Researcher: An aspartate on one strand of lipid A deacylase, from Comamonadaceae, meets both an arginine and a tryptophan of this nanobody. Numbering runs sequentially along each chain, without an antibody scheme.

Target: MLLSAFFAQRRPFALRTGGVLALLCLAGAQPALAQQPPAGAAADTPSVYLQAGRARGDTDGLTLGVTLPWRSFQHELWGGQLRGYWDVYVSRWSFDAAPGRSGHSTLLGVTPTLRYTPDQGRSPVFWEGGIGATYADKRYVTPDREFSTRFNFASHLGVGLQFGQRRQHELALRVQHVSNASIKKPNPGNNFVQLRYAMHF

Starting nanobody: EVQLVESGGGVVQPGGSLRLSCAASGFLFFFSSMSWVRQAPGKGPEWVSRISSNGEFTHYADSVKGRFTISRDNSKNTLYLQMNSLRPEDTALYYCARWLKFFNPYDSSSQGTLVTVSS

Co-folded model of the target and the binder:
Amino acid sequence: MLLSAFFAQRRPFALRTGGVLALLCLAGAQPALAQQPPAGAAADTPSVYLQAGRARGDTDGLTLGVTLPWRSFQHELWGGQLRGYWDVYVSRWSFDAAPGRSGHSTLLGVTPTLRYTPDQGRSPVFWEGGIGATYADKRYVTPDREFSTRFNFASHLGVGLQFGQRRQHELALRVQHVSNASIKKPNPGNNFVQLRYAMHF
Amino acid sequence: EVQLVESGGGVVQPGGSLRLSCAASGFLFFFSSMSWVRQAPGKGPEWVSRISSNGEFTHYADSVKGRFTISRDNSKNTLYLQMNSLRPEDTALYYCARWLKFFNPYDSSSQGTLVTVSS
């Protein structure tokens, strides 16, 4: 149900499109119940995460990563708190390679990421984005698309929710674009819709 | 509990047309890329065509390109193959297959539907 809303390019009935809106509505409803949580858990501590996503042409990606917070970067913005972290990860892309065959590519990535948390950092809801780099063990080639390089840039935007007594748990919905920024052609890029679960420790 | 049921096969003259259907159940059809595969008598299986989960991307074997059209209707959980300008060498058992990319692909055993192109 939830994943179908991520890939609903064919827009089935209104009932199916409500999944994305429900996630955003649930994120908005949680602040009232969590007005008293400890501040700064996600912003001040590292995390480990698991992430899954899908791009056009049915490329699937699984990612395992860690986040390493920037201790001296904290700014107030629009009544909220802006912080940053390094996102370091390994991804495995699985795709249709030649007609009737599967292909795989393993990527390492590092992305500096900025996170905005409303209400002076007290909101359980956060927004984030970053631009970083990836390096793949082989070029991504499908019947429909081909990357010309193993080194590529990755940019992302996301929205998420922290929960738990110490806000040690996170769920985030992300979009990520991976391309070589037209440094070399062909450069069709990949756009992933991703779901991340993270645990701070 | 995965079921794939093919239909629409039959006997047709060279140059004729047939439309195959594959009814799917027991899995998230709208989330899966799908293929048609055929097996001629005395030969191994031959991949025919593929379509992405949302129908945006299609691909064909060179032997059928320009003559066959793959399509899908996700609201009916059904995969189609429109076969035009049929030739005797297209005679085969046709079956549809689901493709799982993150692990080794499944061999999904189904009965298939027989297409015979003969005068």
């Amino acid at each position: 149900m939830l994943l179908s809303a991520f890939f609903a390019q064919r827009r089935p009935f209104a009932l199916r499109t409500g999944g994305v809106l429900a996630l955003l509505c649930l994120a908005g409803a949680q602040p009232a119940l969590a007005q008293q949580p400890p501040a700064g858990a996600a912003a001040d501590t590292p995390s480990v995460y698991l992430q899954a996503g899908r791009a056009r042409g049915d490329t699937d990606g699984l990612t395992l990563g860690v986040t390493l917070p920037w201790r001296s970067f904290q700014h107030e913005l629009w009544g909220g708190q802006l912080r940053g972290y390094w996102d370091v990860y390994v991804s495995r892309w699985s795709f249709d390679a030649a007609p009737g065959r599967s292909g795989h590519s393993t990527l390492l990535g590092v992305t500096p990421t900025l996170r905005y948390t409303p209400d002076q950092g007290r909101s359980p809801v956060f927004w984030e984005g970053g631009i970083g780099a990836t390096y793949a063990d082989k070029r991504y080639v499908t019947p429909d698309r081909e990357f010309s390089t193993r080194f590529n840039f990755a940019s992302h935007l996301g929205v998420g929710l922290q929960f738990g007594q110490r806000r040690q748990h996170e769920l985030a919905l992300r979009v990520q674009h991976v391309s070589n920024a037209s440094i070399k052609k062909p450069n069709p890029g990949n756009n992933f819709v991703q779901l991340r679960y993270a645990m701070h420790f | 509990e995965v079921q794939l049921v093919e239909s629409g096969g039959g006997v047709v003259q060279p140059g004729g047309s047939l439309r195959l259907s594959c009814a799917a159940s027991g899995f998230l059809f709208f989330f899966s890329s799908m293929s048609w595969v055929r097996q001629a008598p005395g030969k191994g299986p031959e991949w025919v065509s593929r379509i992405s989960s949302n129908g945006e991307f299609t691909h064909y074997a060179d032997s059928v390109k320009g003559r066959f059209t793959i399509s899908r209707d996700n609201s009916k959980n059904t995969l189609y193959l429109q076969m035009n300008s049929l030739r005797p060498e297209d005679t085969a058992l046709y079956y549809c297959a689901r493709w799982l990319k993150f692990f080794n692909p499944y061999d999904s055993s189904s009965q298939g539907t027989l297409v015979t192109v003969s005068s």

What surrounds that aspartate?

Modeller: It is target Asp96, which lies against binder Trp99 and forms a salt bridge with binder Arg50. The site also includes the target's Arg54 to Asp58 stretch, Leu62, Pro99 to Ser102, Pro143 and Asp144. All structures and binding outcomes here are computed, with no experimental support. Each nanobody mutant is compared with the template, the best design so far.

Researcher: What does Ser53→Met + His59→Arg do?

Modeller: It is predicted to bind far worse, and cannot be placed reliably. In the template, Ser53 hydrogen-bonds to target Asp58 and His59 rests against target Pro143. Methionine lacks the hydroxyl and arginine is longer than histidine, so either mutation could be responsible.

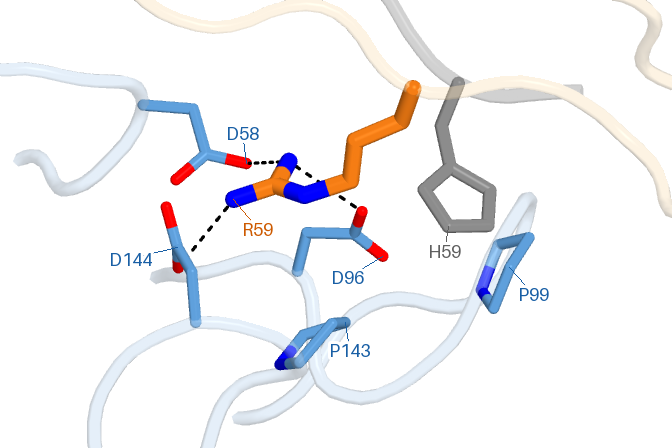
His59→Arg near target Asp96, Pro143 and Asp144, with the old side chain gray, the new one orange and target residues blue. Here and below, any dashes link polar atoms that lie close in one sampled model; the text follows the consensus of the predictions, so the two can differ.

Researcher: And Gly55→Asp + Glu56→Gln?

Modeller: Predicted affinity decreases, and the binding arrangement is uncertain. Binder Gly55 has no consistent contact, while Glu56 forms a salt bridge with target Arg56 that neutral glutamine cannot make. That is a plausible cost, though replacing the flexible glycine may also matter.

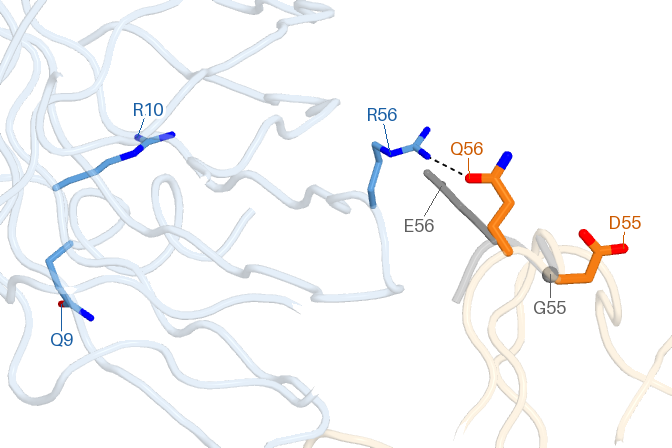
Gly55→Asp + Glu56→Gln, with target Gln9, Arg10 and Arg56.

Researcher: What about Phe57→Gln?

Modeller: This mutant is expected to be a weaker binder, with no dependable placement. The template's ring lies against target Arg56, Gly57 and Asp144, and a flexible polar amide probably cannot replace that broad surface.

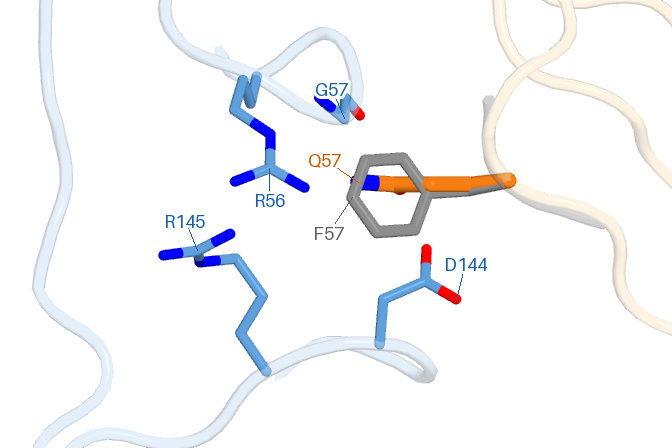
Phe57→Gln laid onto the template's pose, with target Arg56, Gly57 and Asp144.

Researcher: How does Phe31→Leu fare?

Modeller: Predicted affinity is about the same, so the template stays. Leucine keeps the backbone hydrogen bond to target Arg54 but loses the ring's contact with it. The binder shifts, its Ser33 gaining a hydrogen bond to target Asp58 and its Arg50 losing a salt bridge to target Asp144.

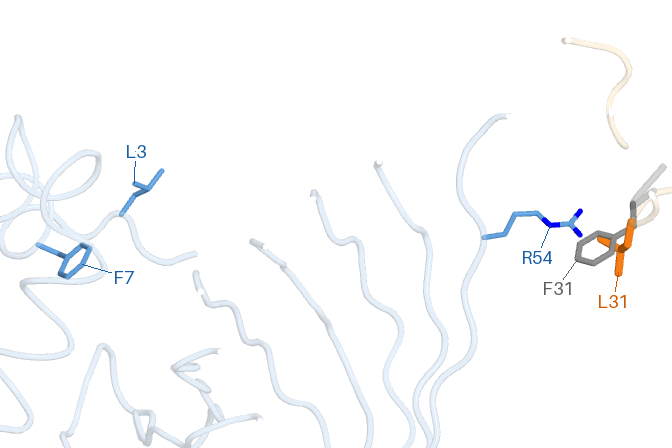
Phe31→Leu, with target Leu3, Phe7 and Arg54.

Researcher: And Leu100→Ile?

Modeller: The modelled interaction is essentially as strong as before, and leucine stays. Both isomers only graze target Ser102, which may explain the tolerance, although the binder moves and again loses its Arg50 bridge to target Asp144.

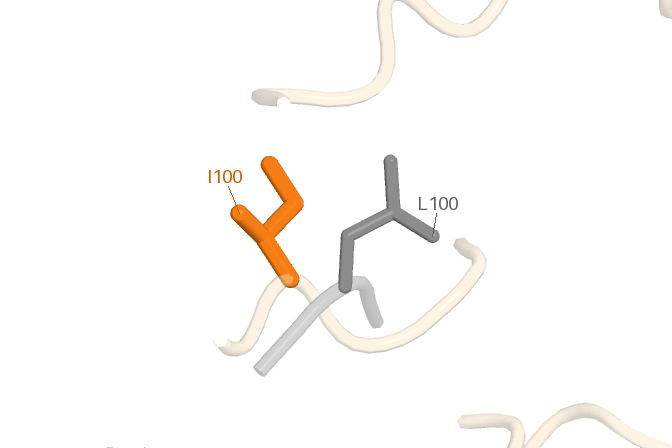
Leu100→Ile, with the old binder laid onto the new pose.

Researcher: What happens with Arg50→Lys + Phe57→His?

Modeller: The pair is predicted to impair binding severely, leaving no trustworthy arrangement. Binder Arg50 bridges target Asp96 and Asp144, which lysine's single amino group may struggle to do. Histidine also offers less nonpolar surface to target Arg56 and Gly57. This mutant cannot separate the two effects.

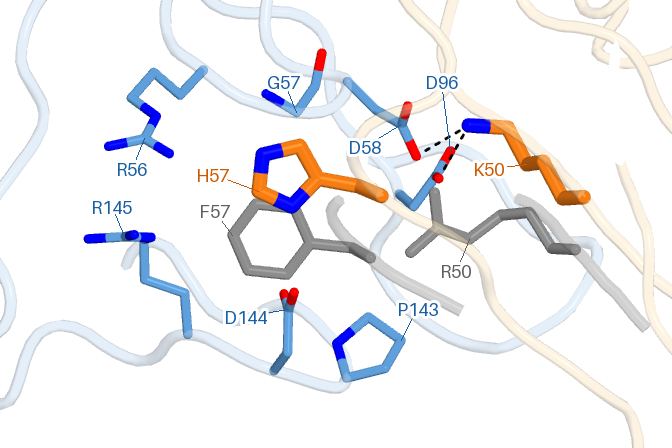
Arg50→Lys + Phe57→His, with target Arg56, Gly57, Asp96 and Asp144.

Researcher: And Asn104→Asp + Pro105→Ile?

Modeller: Predicted affinity increases, and this becomes the template. Where asparagine has no lasting contact, binder Asp104 sits against target Ser102 and hydrogen-bonds to its backbone and side chain. Position 105 makes no stable contact either way. As the binder resettles, its Trp99 reaches target Ser102 and its Phe102 backbone bonds to target His104, while its Arg50 loses target Asp144 and its Phe102 leaves target Ser94. The carboxylate is a good hydrogen-bond acceptor, but removing proline could also help by freeing the loop.

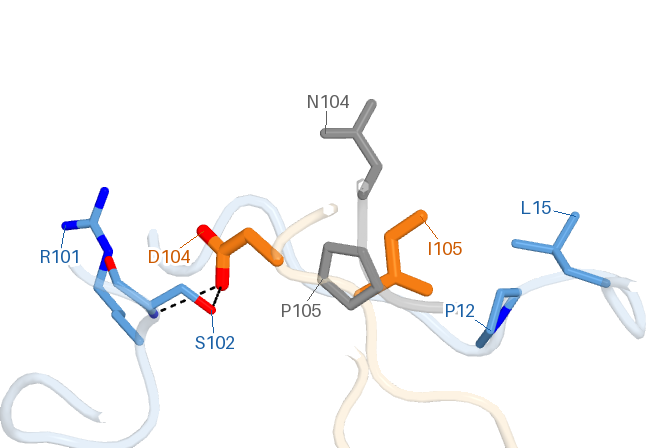
Asn104→Asp + Pro105→Ile near target Arg101 and Ser102, with the old binder overlaid on the new pose.

Researcher: What does Ile105→Glu do there?

Modeller: It is predicted to bind about equally well, so isoleucine remains. Neither side chain engages the target consistently, suggesting a tolerant position. A shift costs binder Phe102 its backbone bond to target His104, without evident penalty.

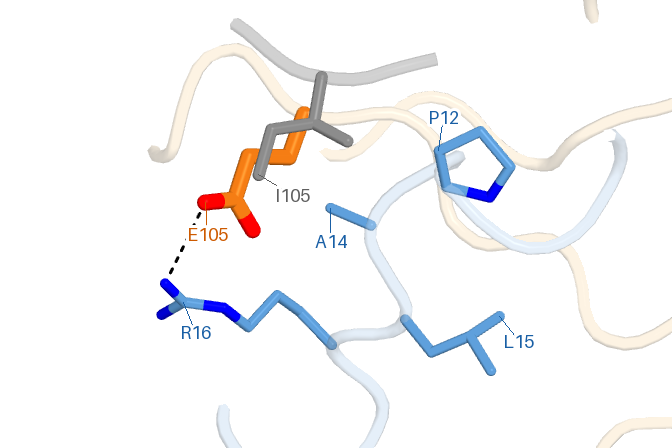
Ile105→Glu, with target Pro12, Leu15 and Arg16.

Researcher: How about Lys101→Ser?

Modeller: The modelled interaction gets weaker. Despite the nearby positive charge of target Arg54, lysine lies along target Asp58, Ser94 and Phe95 and hydrogen-bonds to Asp58, Ser102 and His104. Serine retains only the Ser94 contact and the backbone bond to His104, and is probably too short to span the site.

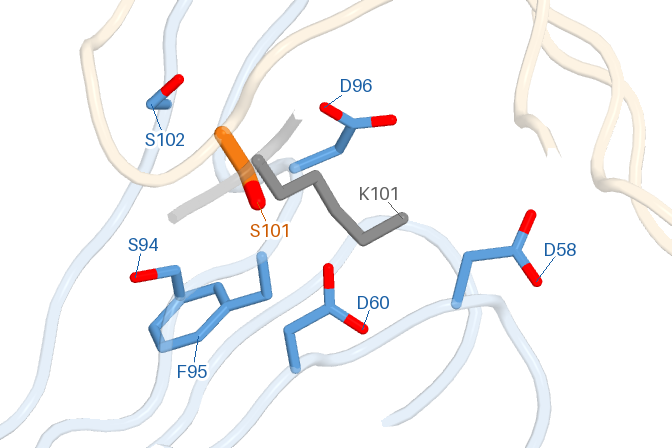
Lys101→Ser, with target Asp58, Ser94, Phe95 and Ser102.

Researcher: And Ser52→Thr?

Modeller: This mutant is expected to be a stronger binder and becomes the template. Serine only brushes target Asp58, whereas threonine, in a shifted pose, fits against both Gly57 and Asp58. Its extra methyl group plausibly fills a small gap.

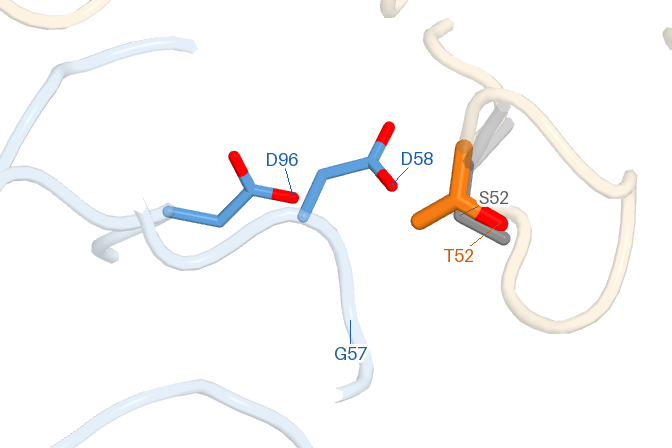
Ser52→Thr, with target Gly57, Asp58 and Asp96.

Researcher: What about Asp104→Glu?

Modeller: Predicted affinity decreases sharply. Glutamate still touches target Ser102 but loses the hydrogen bonds to it. The binder moves, its Phe31 ring leaving target Arg54 and its Trp47 leaving target Gly100. Since the charge is unchanged, the extra methylene probably puts the carboxylate out of position.

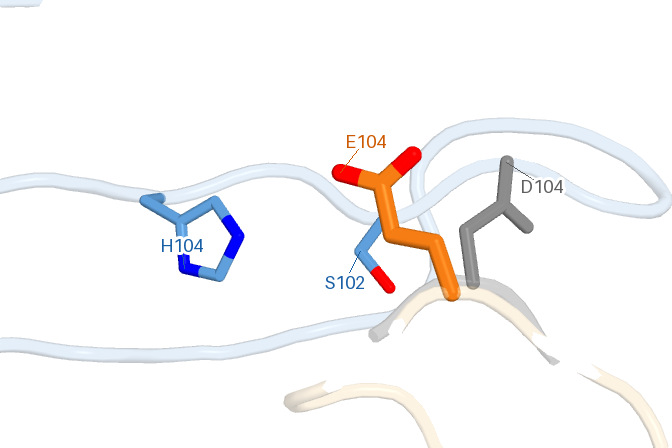
Asp104→Glu near target Ser102 and His104, with the old binder laid onto the new pose.

Researcher: How does His59→Tyr compare?

Modeller: It is predicted to bind worse. Tyrosine keeps histidine's contact with target Pro143 and hydrogen bond to Asp144, and also leans against Asp144, so the local contacts do not explain the result. Elsewhere, binder Lys101 loses target Phe95 and binder Phe102 gains target Asp60.

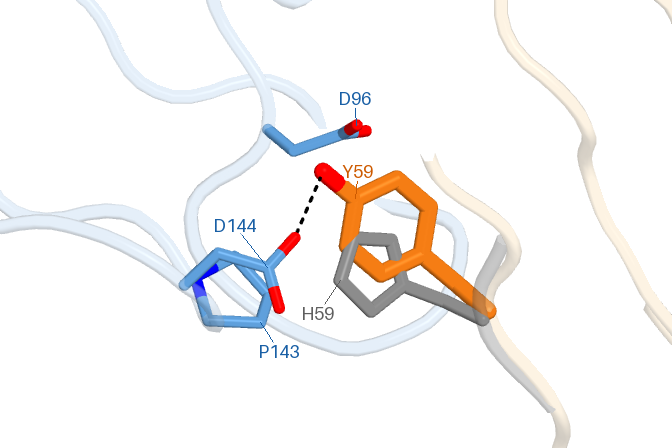
His59→Tyr near target Pro143 and Asp144, with the old binder overlaid on the new pose.

Researcher: And Phe57→His by itself?

Modeller: The modelled interaction gets much weaker. Histidine hydrogen-bonds to target Asp144 but gives up the close fit against Arg56, Gly57 and Asp144. Binder Glu56 also loses its salt bridge to target Arg56. Together with the glutamine mutant, this suggests the position needs a nonpolar ring more than a polar group.

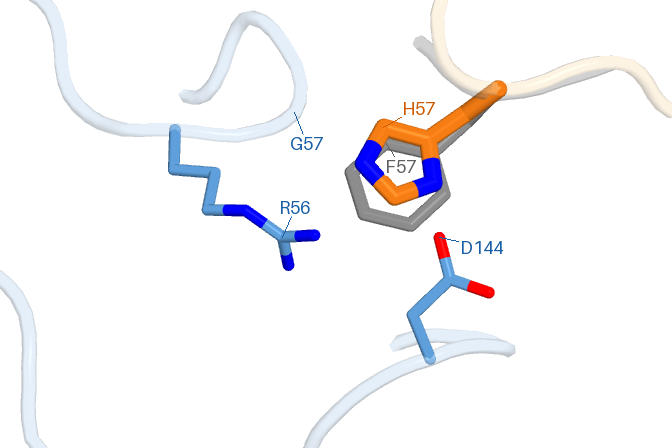
Phe57→His near target Arg56, Gly57 and Asp144, with the old binder laid onto the new pose.

Researcher: What does Phe102→Tyr do?

Modeller: It is predicted to impair binding. Phenylalanine nestles against target Leu62 and Arg92, with a backbone bond to target His104. Tyrosine trades all of that for contact with target Asp60, perhaps because its hydroxyl is poorly accommodated beside the leucine.

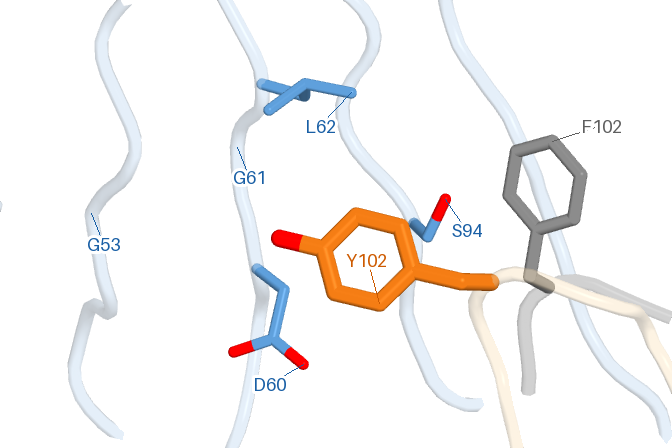
Phe102→Tyr near target Asp60, Leu62 and Ser94, with the old binder overlaid on the new pose.

Researcher: And Phe31→Lys?

Modeller: Predicted affinity decreases. The backbone bond to target Arg54 survives, but the ring's contact goes. Leucine loses that contact without penalty, so the likelier cause is placing a positive charge near the arginine.

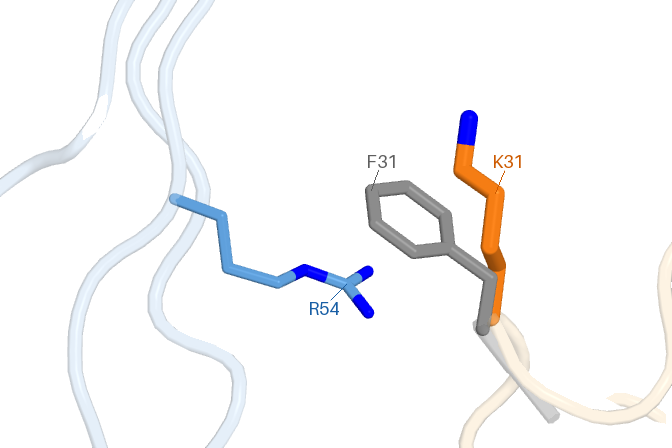
Phe31→Lys beside target Arg54.

Researcher: How about Lys101→Asn?

Modeller: It is expected to be a much weaker binder. Asparagine keeps the bond to the target's Asp58 backbone and adds one to Asp96, but loses the salt bridge lysine makes to target Asp60 in this template. Binder Asp104 and Tyr106 also lose their bonds to the backbones of target Ser102 and Gly100, respectively. As with serine, a shorter neutral side chain seems to unsettle the surrounding loop.

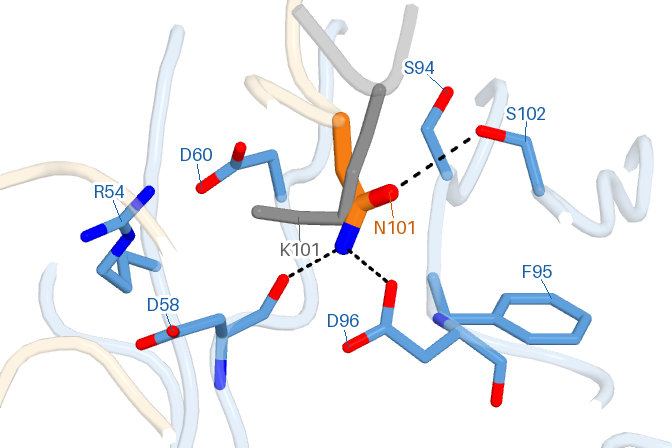
Lys101→Asn, with target Asp58, Asp60, Asp96 and Ser102.

Researcher: What happens with Trp99→His?

Modeller: It is predicted to improve binding and is carried forward. Histidine stays against target Arg101 and Ser102, giving up tryptophan's contacts with Asp96 and Gly100 and its hydrogen bond to Ser102. Meanwhile, binder Arg50 gains bonds to the backbones of target Ala97 and Arg101, and binder Pro45 meets target Phe7. The smaller ring may let neighbouring residues settle closer.

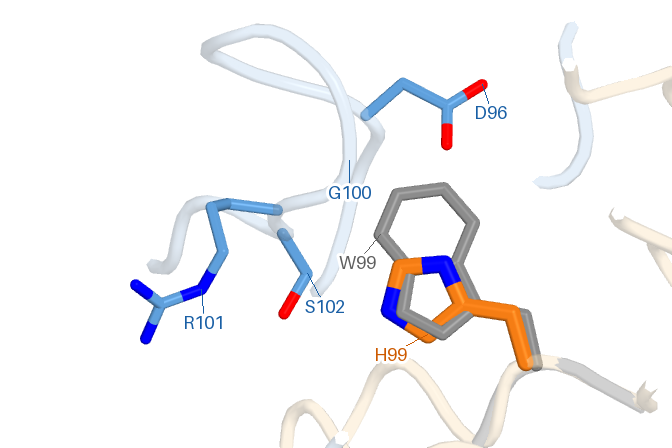
Trp99→His near target Asp96, Arg101 and Ser102, with the old binder laid onto the new pose.

Researcher: And Asp104→Asn + Tyr106→Leu?

Modeller: The mutant is predicted to bind far worse. Asparagine still bonds to the backbone of target Ser102, but loses the bond to its side chain and the salt bridge aspartate now makes with target Arg101. Tyrosine lies against target Ala5 and Phe6 and bonds to the Gly100 backbone, whereas leucine merely skims Gly100. Binder Arg50 and Pro45 lose their new contacts too. Neither mutation can be blamed alone.

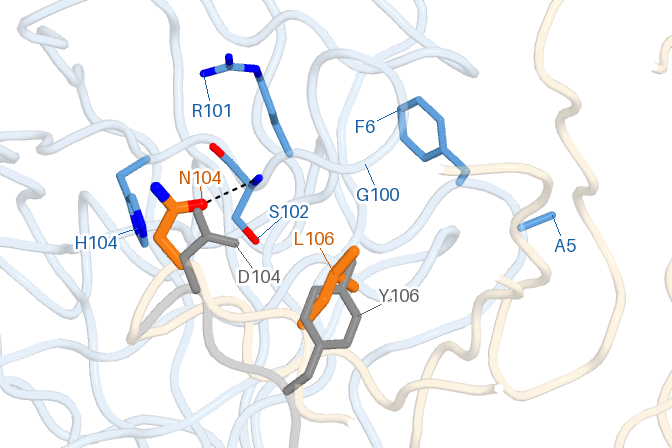
Asp104→Asn + Tyr106→Leu, with target Ala5, Phe6, Gly100, Arg101 and Ser102.

Researcher: Which design ranks highest overall?

Modeller: The one carrying Ser52→Thr + Trp99→His + Asn104→Asp + Pro105→Ile. It is predicted to bind far better than the start, with a confidently modelled interface.

Its sequence: EVQLVESGGGVVQPGGSLRLSCAASGFLFFFSSMSWVRQAPGKGPEWVSRITSNGEFTHYADSVKGRFTISRDNSKNTLYLQMNSLRPEDTALYYCARHLKFFDIYDSSSQGTLVTVSS

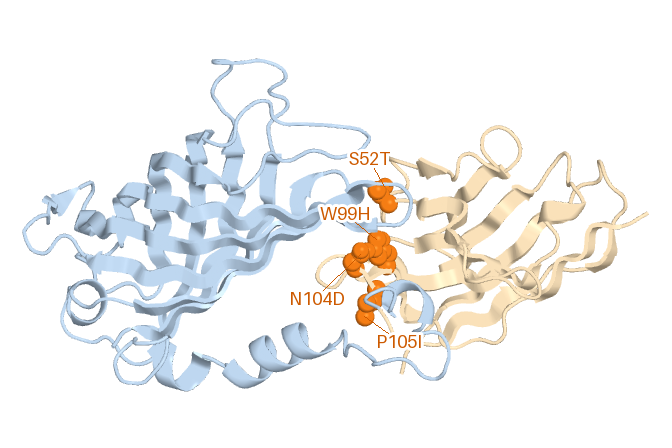
The whole final complex, with the target pale blue, the binder pale orange and side chains that differ from the start as orange spheres.

Researcher: So what does this target want from a binder?

Modeller: In the binder's long loop, the predictions favor a compact histidine at 99, a long, positive lysine at 101 among the target's aspartates, phenylalanine at 102 against target Leu62, and a short carboxylate at 104 for target Arg101 and Ser102. Along target Arg56 to Asp58, they favor binder Thr52 and Phe57, with binder His59 beside target Pro143. Binder Arg50, Ser53, Glu56 and Tyr106 supply salt bridges or hydrogen bonds that look worth keeping, though each is changed only in a pair.

Binder positions 100 and 105 appear more tolerant, and 31 accepts leucine. The predictions argue against lysine at 31, polar replacements at 57, tyrosine at 59 and short neutral side chains at 101. Even conservative mutations need care, since an extra hydroxyl at 102 lowers predicted affinity and an extra methylene at 104 lowers it greatly.